# Sequence changes in a minibinder against a Thermithiobacillus DUF2007 protein

The target was a DUF2007 domain-containing protein from Thermithiobacillus.

Target sequence: MRKIYQAANLFEAQILRDRLEAAHLRAEVFNAHAHSAAGALPVTEIYPEVWILEDNDWDLALRVLGEYQAELQAGNQCERRCQKCGEMVPGNFASCWNCGTELAEDC

Starting binder sequence: DELLRILRRVLRFVNRVPDSRLVRRIKKIVKRLIRIFSKLSPEERKRAPKKFRQELIYLVRLIRELMRELAEAHHHN

Computed backbone of the complex, before any changes:
């Protein structure tokens, strides 16, 4: 097996693992327990790692990782104001993150 | 279900962080996702990461931002 990614936190590691598994690539998260104890302290010297279990899956796994990283870096191209609560919501959301109201598709 | 367990851990963590606009946004998104995922069957939860792809990636970004802010804040608060 091979390490493909060092995540900033356990949530990110699980998101990437879920994407890999959705592509039928077997993956595991290591060092998960160290971050479960990280409470309110932002500094931890042990980061979760995502590993690909089958070496033959490596090239496909790199493709999945690249798509993930591109999405993470792209951010949202626009924001729109929720008509109900007034919060700014990323334009690619179907509903407001604050109140749940469906949003018109404008972005 | 690993994602639902981790979402609950994130909520417990942010409940202990000083209130801010960022923290409130994270709390609301996490609470919403927990509520949604808790009502899904195991099979539906398996597909949920793809269905909520945009919300999950946005939450990754917000959590990274919070961690950066906390690293800065504990030096002057």
């Amino acid at each position: 097996m091979r390490k493909i990614y060092q995540a900033a936190n356990l949530f990110e590691a699980q998101i990437l693992r879920d994407r890999l598994e959705a592509a039928h690539l077997r993956a595991e998260v290591f060092n998960a327990h160290a971050h479960s104890a990280a409470g309110a302290l932002p500094v931890t010297e042990i980061y979760p790692e995502v590993w690909i279990l089958e070496d033959n899956d490596w090239d496909l796994a790199l493709r999945v990782l690249g798509e993930y990283q591109a999405e993470l870096q792209a951010g949202n191209q626009c924001e729109r104001r929720c008509q109900k609560c007034g919060e700014m919501v990323p334009g690619n959301f179907a509903s407001c993150w604050n109140c749940g109201t469906e949003l018109a598709e404008d972005c | 279900d690993e994602l639902l367990r981790i979402l609950r851990r994130v909520l417990r963590f942010v409940n202990r962080v000083p209130d801010s606009r960022l923290v409130r946004r994270i709390k609301k998104i996490v609470k919403r996702l927990i509520r949604i995922f808790s009502k899904l069957s195991p099979e539906e939860r398996k597909r949920a990461p793809k269905k909520f792809r945009q919300e999950l990636i946005y939450l990754v970004r917000l959590i990274r931002e919070l961690m950066r802010e906390l690293a800065e804040a504990h030096h002057h608060n």

All structures and effects on binding described here were computed, and none was tested experimentally.

## 1. Variant I6F/R9Q/F13M

These changes lay in binder helix 1, where I6 rested against target L10, F11 and Q14, R9 grazed target L10 and S36, and F13 covered target loop residues G39 and A40.

The variant ranked far below the starting design and could not be placed reliably on the target. A phenyl ring at position 6 may have crowded the target helix, although no change was tested alone.

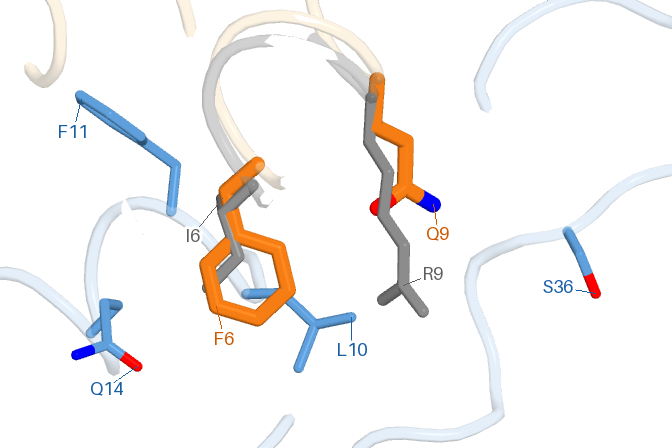
Binder changes I6F/R9Q near target L10, F11, Q14 and S36, with old side chains in gray, new ones in orange and target residues in blue. Dashes in these pictures mark polar contacts in a single prediction; only those that persist from model to model count as bonds in the text.

## 2. Variant F13I/Q54H/L59F

Binder F13 lay on the target loop. In binder helix 3, Q54 hydrogen-bonded to target N92 and touched target F93, while L59 met target F11.

Predicted binding was reduced relative to the start. I13 added target L41 and F59 retained target F11, but H54 touched target N92 without a hydrogen bond, and binder R53 lost packing against target R19 and E71. These losses may have outweighed the contacts gained.

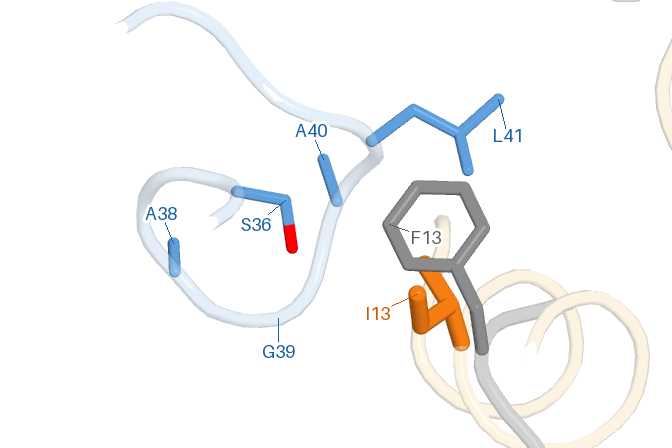
Binder change F13I beside target S36 and A38 to L41.

## 3. Variant L3Y/Q54E/Y58I

In the starting binder, L3 of helix 1 contacted target F11, Q14 and I15, Q54 bonded to target N92, and Y58 of helix 3 lay against target P90 and F93.

Predicted affinity fell sharply. Y3 gained hydrogen bonds to target D18 and the Q14 backbone, and I58 kept the tyrosine's partners, but E54 only skimmed target N92 and F93. Binder K28, P49 and R53 also lost packing, suggesting a poorer overall fit.

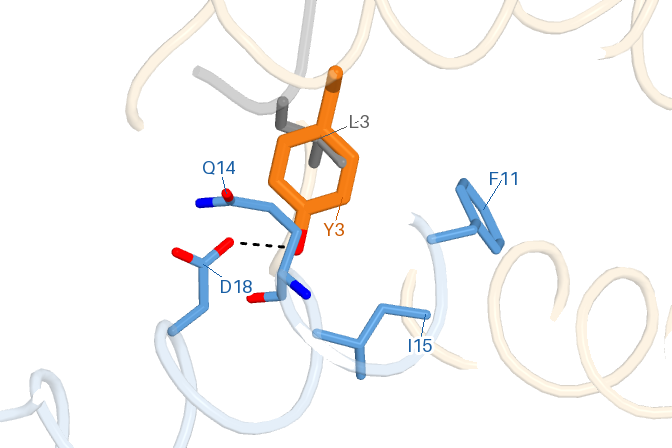
Binder change L3Y with target F11, Q14, I15 and D18.

## 4. Variant E55I/R61I/R64Y

Three charged residues of binder helix 3 were replaced. E55 had touched target F93, R61 had touched target L72, and R64 had formed a hydrogen bond with target Y5 and a salt bridge with target E12.

This variant outperformed the start in silico and became the best design so far. I55 packed against target F93 and W97, I61 against target L72, G75 and N76, and Y64 touched target A8 and hydrogen-bonded to target E12. Binder Y58 gained a hydrogen bond to target E79. Isoleucine probably suited the aromatic and aliphatic surfaces better than charged side chains, which are costly to bury.

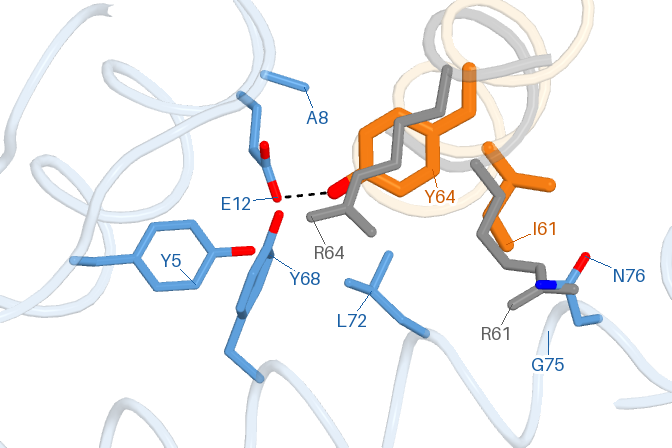
Binder changes R61I/R64Y among target Y5, A8, E12, L72, G75 and N76.

## 5. Variant V10R/R25S/L56F/I63A

Binder V10 grazed target F11, I63 packed against it, and L56 touched both it and target I15. In binder helix 2, R25 paired with target E79 and touched target M88.

The variant ranked much lower than variant 4, and no dependable complex emerged. Adding charge and changing side-chain sizes around target F11 may have spoiled its hydrophobic pocket, and serine could not keep the salt bridge.

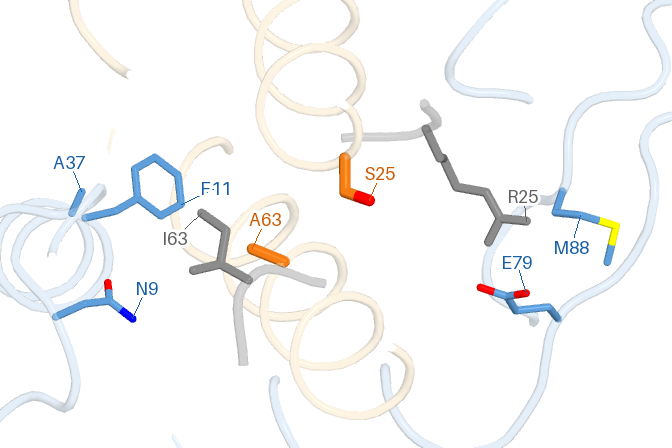
Binder changes R25S/I63A, overlaid on the earlier design's pose, near target N9, F11, E79 and M88.

## 6. Variant R21Q/I61L/H74L

Binder R21 sat near the like-charged target R81, I61 touched target L72, G75 and N76, and H74 had no persistent partner.

Predicted binding was essentially unchanged, and variant 4 was retained. L61 made the same contacts as isoleucine, suggesting that either aliphatic residue fitted. Q21 and L74 had no stable contacts, and removing the like-charge pair brought no evident benefit.

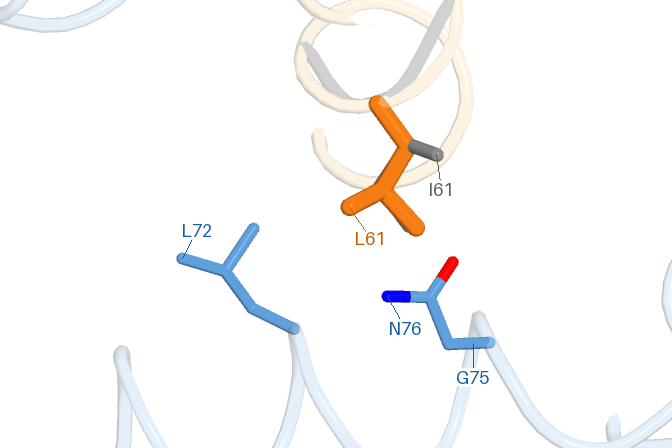
Binder change I61L against target L72, G75 and N76.

## 7. Variant L56M/I57V/Y58F/I63V

Along binder helix 3, L56 touched target F11 and I15, I57 met target Y68, E71 and L72, and I63 met target F11. Y58 lay on target P90 and W97 and hydrogen-bonded to target E79.

These conservative changes underperformed variant 4 by a wide margin in silico. All four residues kept their packing partners, but F58 lacked the hydroxyl that bonded to target E79. That loss, or a looser fit around target F11, may have contributed, though the contacts did not fully explain so large a drop.

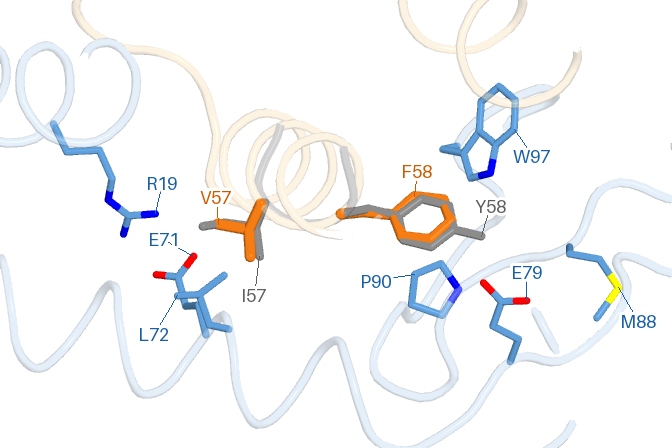
Binder changes I57V/Y58F with target E71, L72, E79, P90 and W97.

## 8. Variant L3I/R21L/R32K

Binder L3 contacted target F11 and I15. In binder helix 2, R21 lay near target R81 and R32 hydrogen-bonded to target N98.

The result ranked about level with variant 4, which remained the best design so far. I3 kept only target F11, L21 had no lasting contact, and K32 bonded to the backbone of target N98. Positions 3 and 32 thus appeared to tolerate similar side chains.

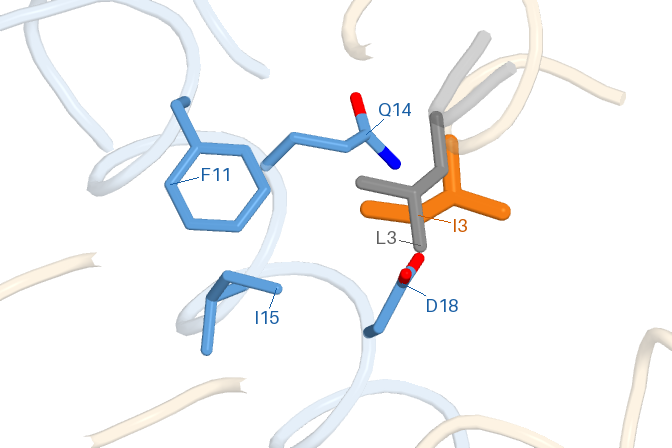
Binder change L3I near target F11, Q14, I15 and D18.

## 9. Variant Q54V/L59V/Y64H

Binder Q54 bonded to the target N92 backbone and touched target F93, L59 met target F11, and Y64 contacted target A8 and bonded to target E12.

Predicted affinity fell relative to variant 4. V54 and V59 still touched target F93 and F11, respectively, but H64 only brushed target A8. Losing the hydrogen bonds at positions 54 and 64 was a plausible cause.

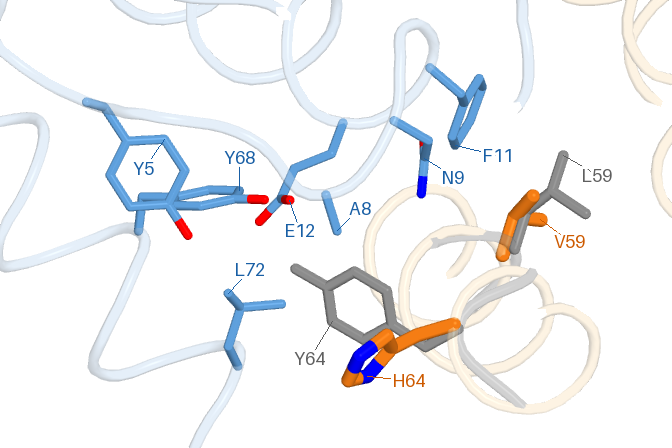
Binder changes L59V/Y64H near target Y5, A8, F11 and E12.

## 10. Variant L7F/F13I/K28Q/V60H

Binder L7 touched target F11, F13 covered target A38 and G39, and K28 paired with target E87 while resting on target W97. V60 nestled among target F11, E12, I15 and L72.

The variant ranked far worse than variant 4, and its binding mode was unresolved. A larger, polar histidine at the enclosed position 60 was one likely problem, possibly compounded by extra bulk at position 7.

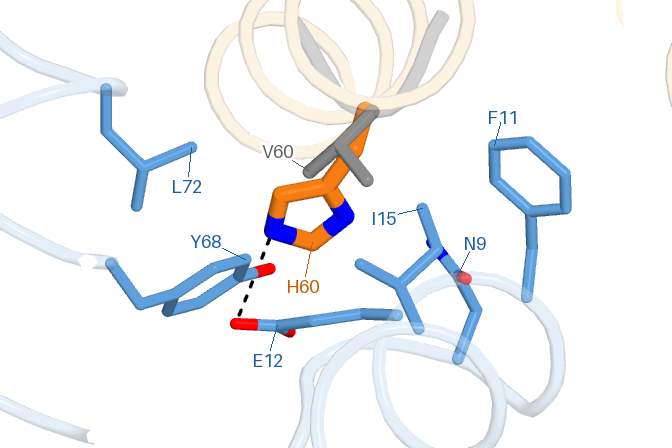
Binder change V60H among target F11, E12, I15 and L72.

## 11. Variant L3H/I6V/R9M/K28P

Binder L3 touched target F11 and I15, I6 met target L10, F11 and Q14, and R9 grazed target L10 and A38. K28 engaged target E87 and W97.

Compared with variant 4, predicted binding was reduced. H3 traded its hydrophobic partners for target Q14 and D18, V6 lost target Q14, and M9 lay against target L10 and S36. P28 lost the salt bridge and may also have distorted binder helix 2.

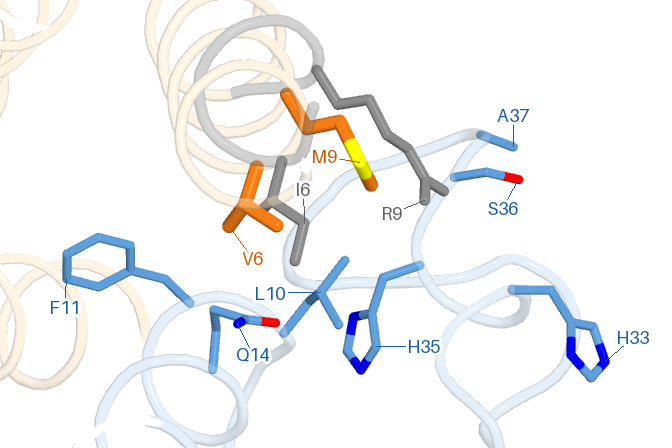
Binder changes I6V/R9M beside target L10, F11, Q14 and S36.

## 12. Variant I36Q/I57V/Y64R/M67Q

Binder I36, in helix 2, had no persistent target contact. I57 touched target Y68, E71 and L72, Y64 engaged target A8 and E12, and M67 rested on target N9.

This variant ranked higher than variant 4 and was carried forward. Q67 hydrogen-bonded to target N9 and the A8 backbone and touched target L41. R64 regained its bond to target Y5 and salt bridge with target E12, V57 lost target Y68, and Q36 remained without a partner. The polar network at positions 64 and 67 probably helped, though it was not isolated. The result also suggested that I57V alone did not account for the drop in variant 7.

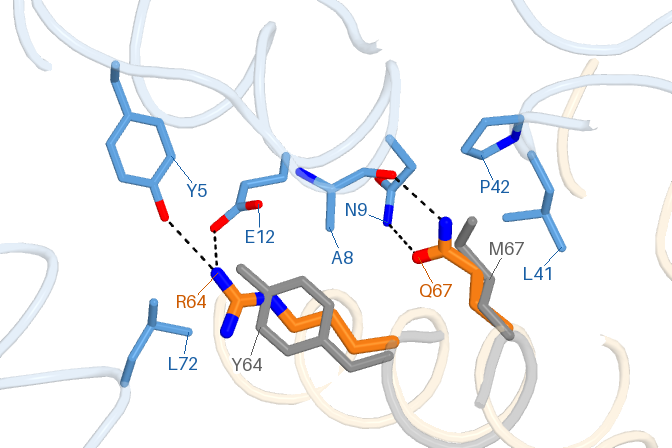
Binder changes Y64R/M67Q with target Y5, A8, N9, E12 and L41.

## 13. Variant R9E/R53F/I63K/Q67N

Binder R9 bonded to the target G39 backbone, and R53 paired with target E71 beside target R19. I63 touched target F11 and L41, and Q67 bonded to target A8 and N9.

Predicted affinity fell far below that of variant 12, with no reliable placement of the binder. Lysine at position 63 would put a charge against hydrophobic residues, and the other changes may have broken polar contacts.

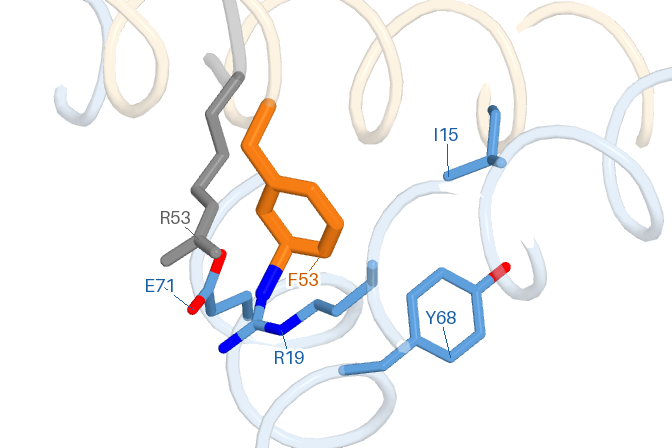
Binder change R53F near target I15, R19, Y68 and E71.

## 14. Variant R25Y/R53Y/L56E/Y58S

Binder R25 and R53 formed salt bridges with target E79 and E71, respectively, and L56 touched target F11 and I15. Y58 bonded to target E79 and lay against target P90, F93 and W97.

The variant underperformed variant 12 in silico. Both salt bridges disappeared, and S58 reached only target P90. New links to target R19, from binder E56 and the Y53 backbone, apparently did not compensate.

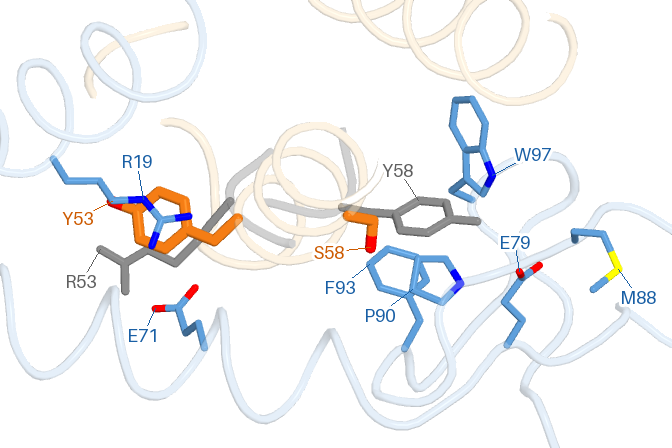
Binder changes R53Y/Y58S with target R19, E71, E79, P90, F93 and W97.

## 15. Variant F13K/R16V/R53E/L66Y

Binder F13 covered target A38, G39 and L41, while R16 and L66 lightly touched the same loop. R53 lay against target R19 and E71.

Predicted binding was greatly reduced from variant 12. E53 paired with target R19 instead of E71, Y66 met target L41, and V16 had no stable partner. K13 bonded to the target L41 backbone but lost the loop packing, and binder E2, L3 and I6 shed contacts, suggesting that helix 1 was less well seated.

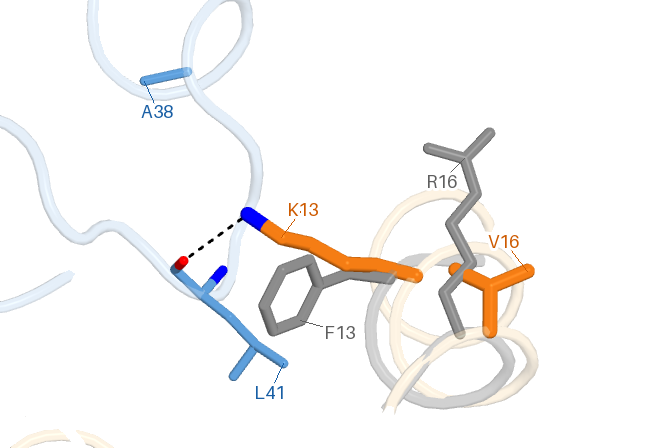
Binder changes F13K/R16V near target A38 and L41, with the earlier binder overlaid on the new pose.

## 16. Variant R25Y/L56Y/V57S/I61Y

Binder R25 paired with target E79, and L56 touched target F11 and I15. V57 met target E71 and L72, and I61 met target L72, G75 and N76.

This combination ranked much worse than variant 12. Y25 exchanged the salt bridge for a bond to the target M88 backbone, Y56 kept the leucine's partners, S57 bonded to target R19, and Y61 touched only target N76. Losing both hydrophobic contacts with target L72 probably contributed.

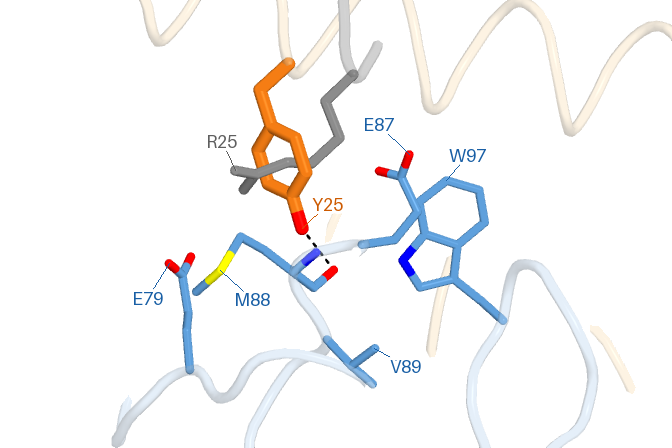
Binder change R25Y near target E79, E87, M88 and W97.

## 17. Variant E2K/R32F/V60I/L62P

Binder E2 touched target Q14, R32 hydrogen-bonded to target N98, and V60 packed against target F11, E12 and L72. L62 made no lasting target contact.

Predicted affinity fell steeply from variant 12. K2 approached the like-charged target R17, and F32 touched target W97 and N98 without hydrogen bonds. I60 additionally reached target I15 and Y68, but binder L3 lost target F11, Q14 and I15. Charge repulsion or disruption of binder helix 3 by proline could have been responsible.

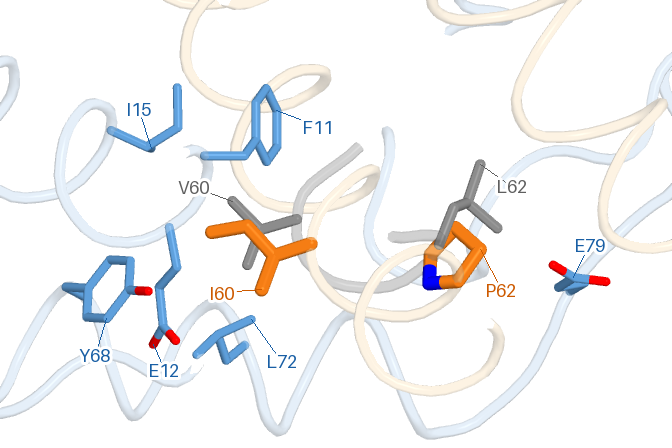
Binder changes V60I/L62P with target F11, E12, I15, Y68 and L72.

## Final design and features favored by the predictions

Variant 12 was the best design overall, ranking far above the start with a confidently predicted interface. It carried I36Q/E55I/I57V/R61I/M67Q, position 64 having returned to arginine.

Final binder sequence: DELLRILRRVLRFVNRVPDSRLVRRIKKIVKRLIRQFSKLSPEERKRAPKKFRQILVYLVILIRELQRELAEAHHHN

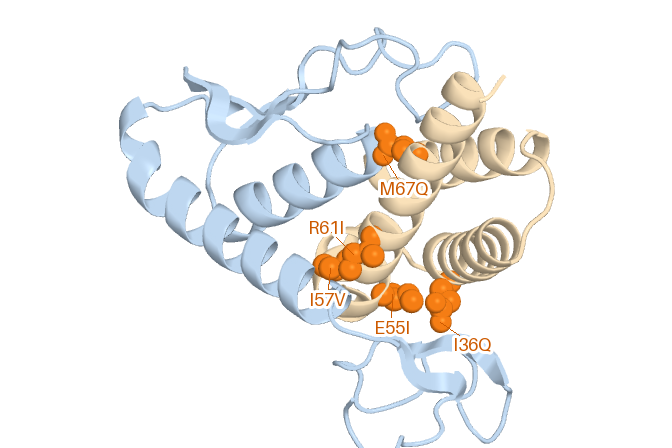
The final complex, with the target in pale blue, the binder in pale orange and side chains that differ from the start as orange spheres.

Because changes were always combined, preferences at single positions remained inferences. The predictions favored an aliphatic pocket around target F11, built from binder L3, I6, L7, L56, L59, V60 and I63, with binder F13 on the neighboring target loop. They also favored aliphatic residues at binder positions 57 and 61 against target L72, and binder I55 and Y58 against target F93 and W97, with the tyrosine hydroxyl reaching target E79.

Around this core, the favored design paired binder R25, K28, R53 and R64 with target E79, E87, E71 and E12, respectively. Binder R32, Q54 and Q67 supplied hydrogen bonds to target N98, N92 and N9.

Similar side chains appeared tolerated at binder positions 3, 32 and 61. The predictions disfavored combinations that put charge or aromatic bulk into the pocket for target F11, replaced binder F13, Q54 or Y58, or introduced proline into a helix, even when new contacts formed elsewhere.